# Side-chain changes in a nanobody designed against MlaD

The starting design was a 116-residue nanobody (VHH) modelled against MlaD, an outer membrane lipid asymmetry maintenance protein from Pseudomonadota.

Target sequence: MLNGYKIKARFDNIGGLKVKAAVTMAGVRIGRVSDITFDTGKYQAVVTMDVDGRYKTLPTDTSATILTAGLLGEQYVGLEPGAEEEYLKEGDTIRLTQSAIVLEKLIGQFVTSFAAGESKSK

Starting binder: QVQLVESGGGLVQPGGRLRLSCAASGFAIENARMQWYRQSPGTERELVAAITSLGGIIDYGDSVKGRFTISRDNAKTTVYLEMNSLKPEDTATYYCSARDSGSAYWGRGTQVTVSS

All structures and shifts in binding were computed from modelled interfaces, not measured. Numbering is sequential along each chain, without an antibody scheme.

The binder sat across target strands and their adjoining loops. In CDR1, R33 formed a salt bridge with target D61, and in CDR2, S53 hydrogen-bonded to target E80. I58 of CDR2 joined framework residues L47 and Y60 around target L96, while framework Y37 hydrogen-bonded to target D61 and E84. R99 and A104 of CDR3, with framework W106, lay along the target loop from P81 to E84.

Each trial was built on the best design so far, called the parent, and compared with it. Residues belong to the binder unless marked as the target's.

## Trial 1: R33Y/R99M

Besides its salt bridge, R33 hydrogen-bonded to target S63 and the target D61 backbone. R99 rested on target P81 and bonded to the backbone of target G82 and E84. In the computational screen, R33Y/R99M was predicted to weaken binding greatly. No reliable pose emerged. Losing two sets of polar contacts at once was a plausible cause, though their shares could not be separated.

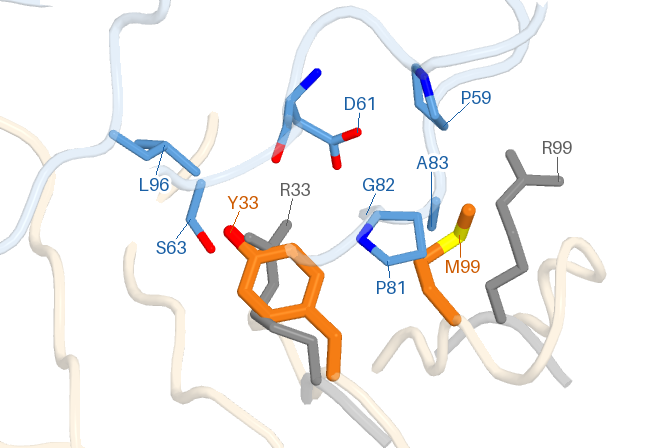
R33Y/R99M laid onto the parent's pose near target D61, S63, P81 and G82, with old side chains gray, new ones orange and target residues blue. Only one of the repeated predictions is pictured each time, with dashes for its possible hydrogen bonds; the discussion ignores those that don't recur across predictions.

## Trial 2: I58L/A104K

Two changes were made to the binder: I58L, at a residue lying against target L96, and A104K, at one against target A83. The predicted outcome was a steep decline in binding. The model could not place the variant with confidence. Lysine may have been too long for the space beside the target loop, and leucine may also have fitted poorly.

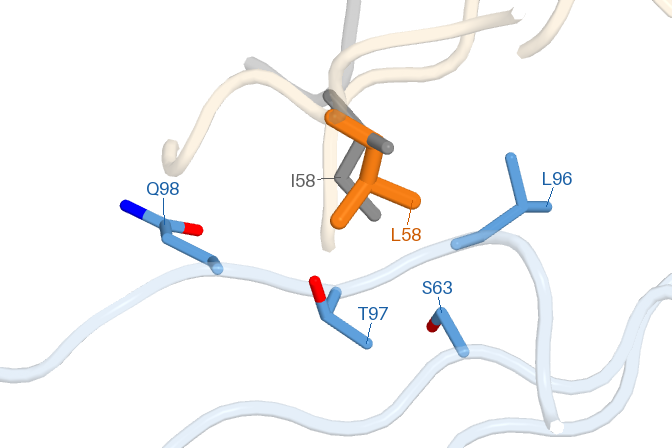
I58L with target S63, L96, T97 and Q98.

## Trial 3: G56D/A104L

G56 in CDR2 grazed target Q98, and A104 sat against target A83. With G56D/A104L in place, the target was predicted to be engaged far less well than by the parent. There was no dependable pose to inspect. A second loss with a larger residue at 104 suggested crowding, although adding aspartate against an acidic site could also have hurt.

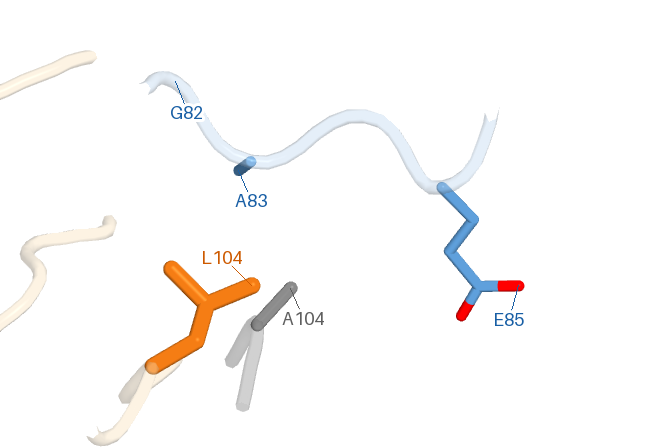
A104L with target G82, A83 and E85.

## Trial 4: S97D/R99A

In CDR3, S97 lightly touched target A83, while R99 held the backbone of the same loop. The S97D/R99A variant was predicted to associate much less readily than the parent, and its placement was uncertain. Alanine could not supply arginine's side-chain hydrogen bonds, and aspartate would have brought negative charge toward a glutamate-rich loop. Either might have accounted for the loss.

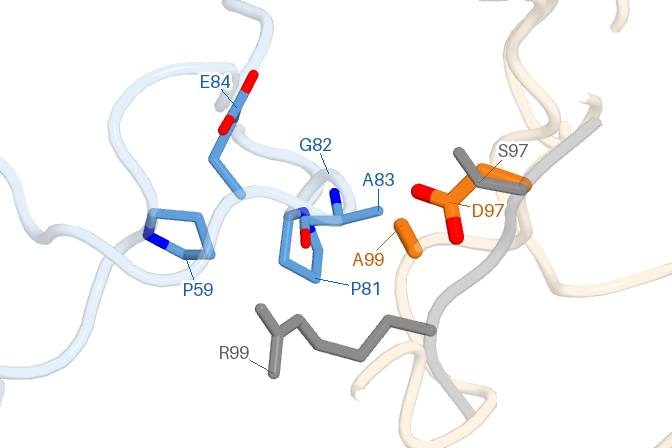
S97D/R99A laid onto the parent's pose, with target P59, P81, G82, A83 and E84.

## Trial 5: T52V/I58L

T52 in CDR2 made glancing contact with target T65, E80 and Q98, and I58 leaned on target L96. The complex bearing T52V/I58L was predicted to be looser than the parent's, so the starting design was kept.

L58 still met target L96, and V52 stayed marginal. R33 switched its salt bridge from target D61 to E80, framework R45 gained one with target E84, and R99 lost its bond to that residue's backbone. These conservative changes seemed to have shifted the wider polar network.

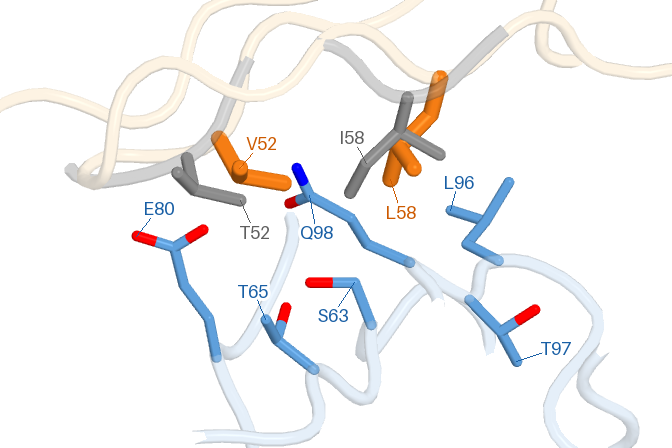
T52V/I58L with target S63, T65, E80, L96 and Q98.

## Trial 6: R33K

R33 lay between target D61, S63 and E80, pairing its charge with the first. For the R33K variant, predicted affinity rose, and it became the parent.

K33 kept the hydrogen bonds to target S63 and the target D61 backbone, stayed against target E80 and added packing with target S63. The salt bridge to target D61 disappeared, while R45 gained one to target E84. The slimmer lysine probably fitted better, suggesting that fit mattered more here than the ion pair.

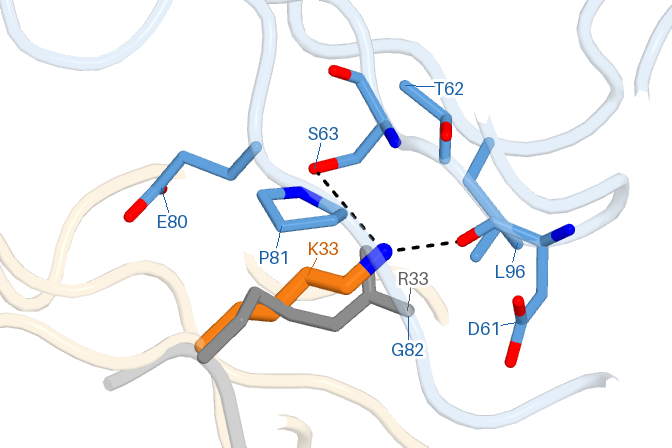
R33K with target D61, S63, E80 and L96.

## Trial 7: S97A/A104G

Both residues faced target A83, S97 loosely and A104 more closely. The screen predicted that S97A/A104G would strengthen binding, and both changes were carried forward with K33.

The new residues hardly touched the target, but their neighbors did more. W106 gained a hydrogen bond to the target A83 backbone and packing against target E84, and Q35 bonded to target D61. The R45 salt bridge was lost. Trimming the side chains may have let the target loop settle closer, consistent with the earlier losses when these positions were enlarged.

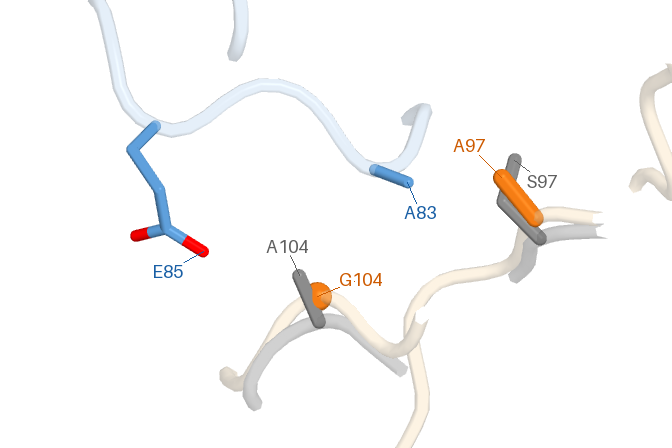
S97A/A104G with target A83 and E85.

## Trial 8: S53G/R99N

S53 bonded to target E80 through both backbone and side chain. R99 lay along target P59 and P81 and bonded to the backbone of target G82 and E84. Changing them to S53G/R99N brought a large predicted decline in binding.

G53 kept only the backbone bond. The shorter N99 still reached target P81 and G82, but not P59 or E84, and Y37 also lost its bond to target E84. Thinner hydrogen bonding at both positions probably contributed.

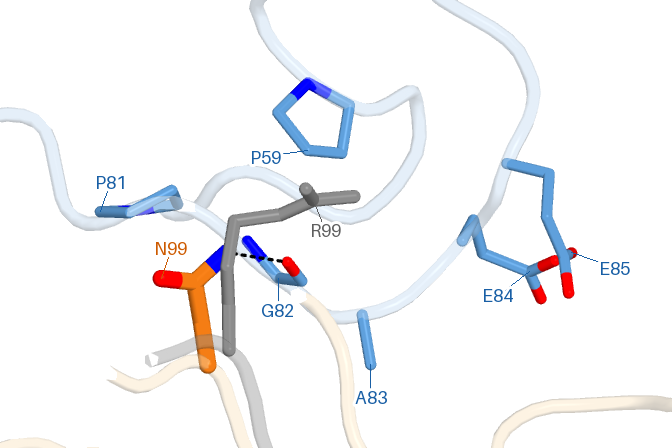
R99N with target P59, P81, G82 and E84.

## Trial 9: S53R

This time S53, with its two bonds to target E80, was changed alone. With S53R in place, modelled engagement was far worse than the parent's.

R53 kept the backbone bond, lay against target E80 and formed a salt bridge with it, while Y37 lost its bond to target E84. Opposite charges were apparently not enough to replace serine's short hydroxyl bond, perhaps because the added bulk disturbed how the binder sat.

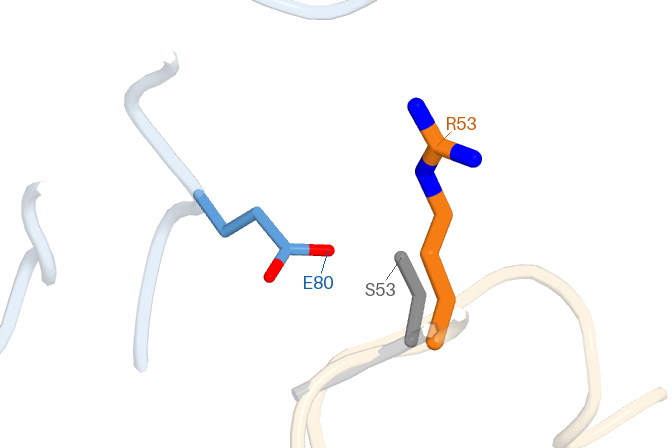
S53R with target E80.

## Trial 10: I58T

I58 was part of the hydrophobic cluster around target L96. The complex bearing I58T was expected to be much looser than the parent's.

T58 made a backbone hydrogen bond to target Q98 but gave up the packing against target L96. Y60 also lost its packing against target R95, and W106 its bond to target A83. Threonine is branched like isoleucine but smaller and polar, so this single change pointed to a need for nonpolar surface.

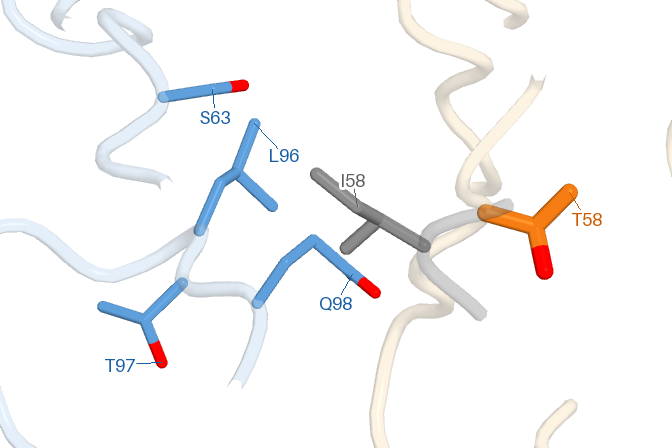
I58T with target S63, L96, T97 and Q98.

## Trial 11: S53D/I57V

S53 held target E80, while I57 in CDR2 only brushed target Q98. For S53D/I57V, computed affinity fell sharply, and no trustworthy pose was found. Repulsion between the new aspartate and target E80 was a likely cause, although this trial did not isolate it.

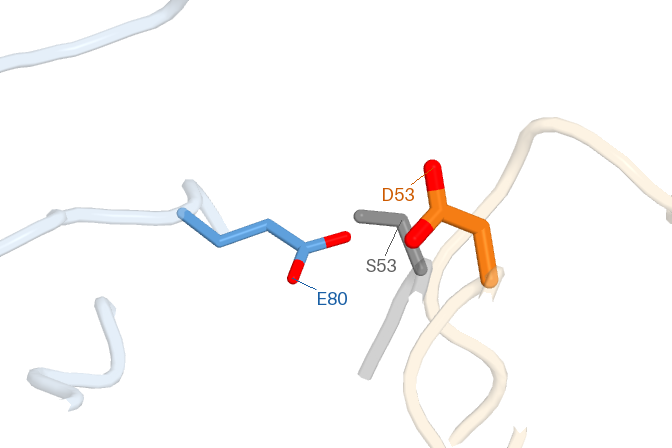
S53D with target E80.

## Trial 12: S53K/Y105I

S53, the partner of target E80, was changed along with Y105, a CDR3 residue skimming target A83. In the screen, S53K/Y105I was predicted to weaken binding severely.

K53 lost both hydrogen bonds and scarcely met target E80, I105 had no consistent contact, and Y60 no longer packed against target R95. The missing bonds at 53 offered the simplest explanation, but a cost from removing the tyrosine remained possible.

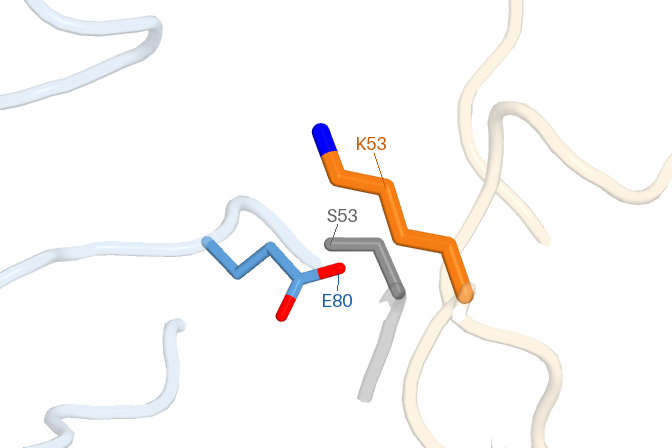
S53K with target E80.

## Trial 13: L54I/I57V

In CDR2, L54 lightly touched target L67, as I57 did target Q98. The L54I/I57V variant was predicted to leave binding about unchanged, and the parent was retained.

I54 remained at the fringe of target L67, and V57 gained a backbone hydrogen bond to target Q98 without evident benefit. These peripheral positions seemed to tolerate similar side chains, which made S53D the likelier source of the loss in trial 11.

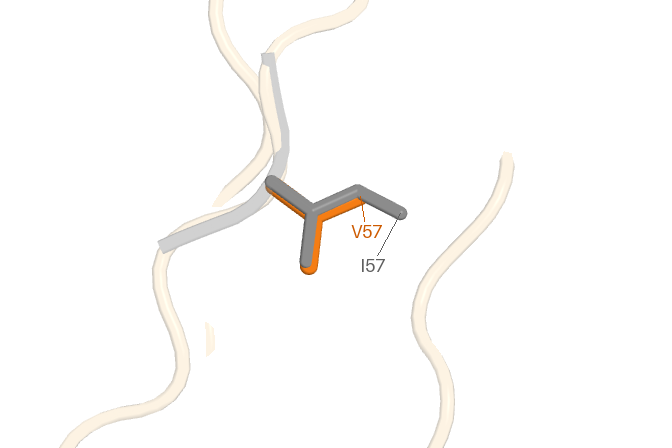
I57V, with no target residue near enough to be drawn.

## Trial 14: K33M/G56L

K33 hydrogen-bonded to target S63 and the backbone of target D61 and E80, while G56 just reached target Q98. The binder was changed to K33M/G56L. The predicted outcome was an improvement in binding, and this variant became the parent.

M33 gave up the hydrogen bonds and nestled against target S63, E80 and L96. L56 lightly touched target T65, L67 and I101, and L54 now packed against target L67. Q35 gained a bond to the target A83 backbone as W106 lost its own, and Y37 lost its bond to target E84. Broader nonpolar contact plausibly outweighed the lost bonds, but neither change could be credited alone.

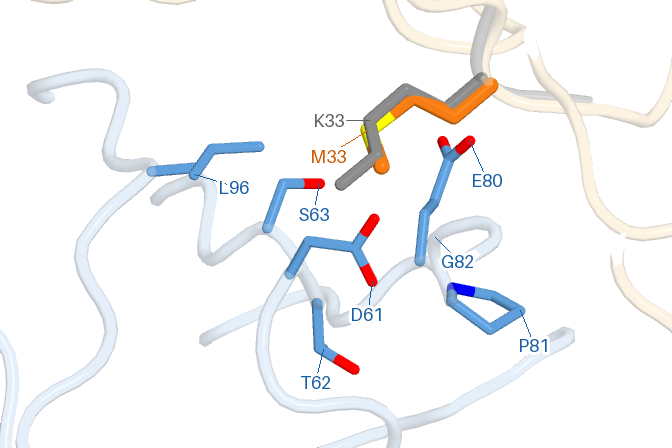
K33M with target D61, S63, E80 and L96.

## Trial 15: L56S/A97S

L56 bordered target T65, L67 and I101, and A97 grazed target A83. With L56S/A97S in place, predicted engagement was far poorer than the parent's.

Neither serine held a stable contact, and the binder adopted a different pose. Light nonpolar contacts may have helped set its orientation, though they seemed too slight to explain the whole loss.

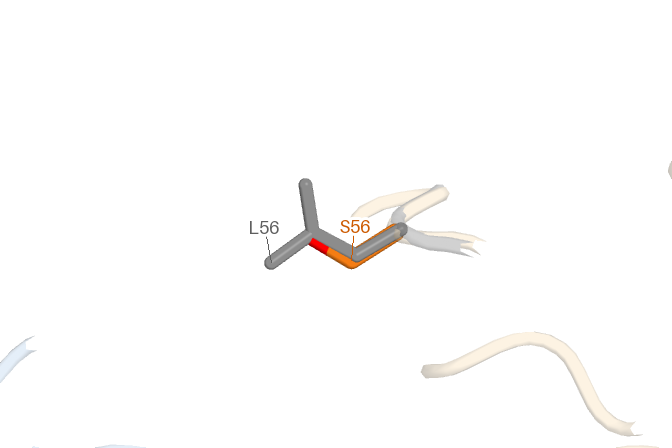
L56S, with the parent laid onto the new pose and no target residue near enough to be drawn.

## Trial 16: A98D/Y105F

A98 and Y105 in CDR3 each made only faint contact with target A83. The A98D/Y105F variant was predicted to associate far less readily than the parent. With no reliable pose, contacts could not explain the result. One possibility was that a charge at the base of CDR3 distorted the loop carrying R99.

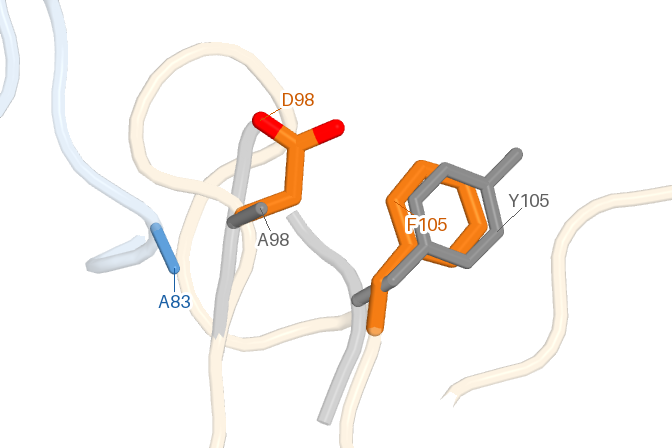
A98D/Y105F laid onto the parent's pose, with target A83.

## Trial 17: I58M/A98P

I58 rested against target L96 and T97, and A98 just touched target A83. The complex bearing I58M/A98P was predicted to be much looser than the parent's, and its geometry was uncertain. Proline may have strained the backbone beside R99, or flexible methionine may have been a poor substitute for isoleucine's compact shape.

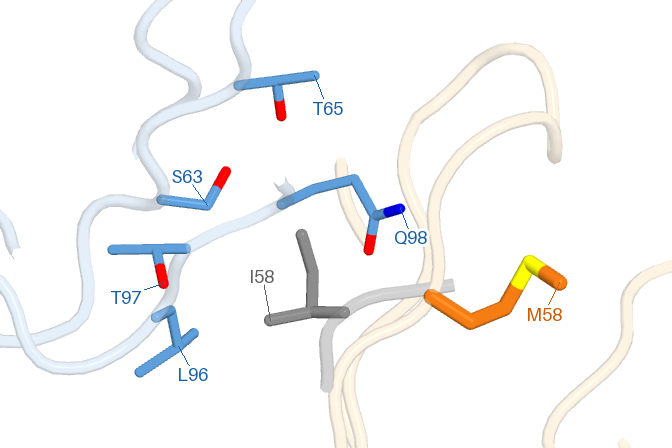
I58M laid onto the parent's pose, with target S63, T65, L96, T97 and Q98.

## The final design

The best design came from trial 14 and carried R33M/G56L/S97A/A104G relative to the start. Its predicted binding was far better than the starting design's, and its interface was modelled with confidence.

Final binder: QVQLVESGGGLVQPGGRLRLSCAASGFAIENAMMQWYRQSPGTERELVAAITSLGLIIDYGDSVKGRFTISRDNAKTTVYLEMNSLKPEDTATYYCAARDSGSGYWGRGTQVTVSS

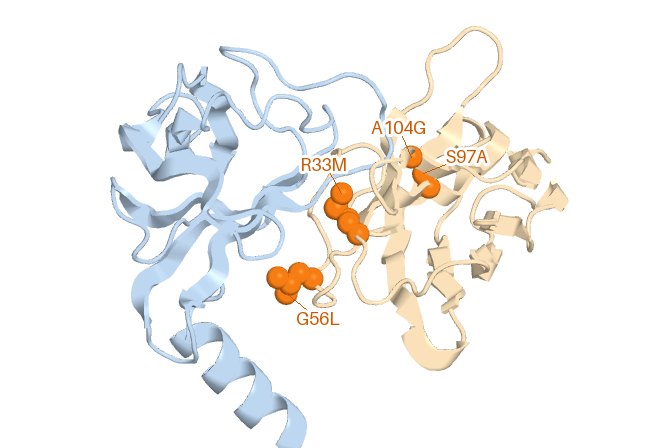
The final complex, with the target pale blue, the binder pale orange and side chains that differ from the start shown as orange spheres.

## What this target wants from a binder

The predictions favored nonpolar packing around target L96, supplied by M33, L47, I58 and Y60, and extended toward target L67 by L54 and, lightly, L56. Isoleucine was preferred at 58, though only threonine was tested there alone. Despite its acidic surroundings, position 33 needed no positive charge: lysine improved on arginine, and methionine, together with L56, did better still.

The favored polar contacts came from a small hydroxyl side chain at 53, bonding to target E80, and a long arginine at 99, reaching the backbone of target G82 and E84. Every variant replacing either fared far worse, although R99 was never changed alone. Q35 and Y37 bonded to target D61, and W106 covered target A83 and E84, where the small pair A97 and G104 was preferred.

The predictions argued against long or charged side chains at 53 and a small polar one at 58. On the weaker evidence of paired changes, they also disfavored bulk at 104, proline at 98 and aspartate at 56, 97 or 98. An added salt bridge was a poor guide by itself, since the one from R45 to target E84 appeared in both better and worse variants.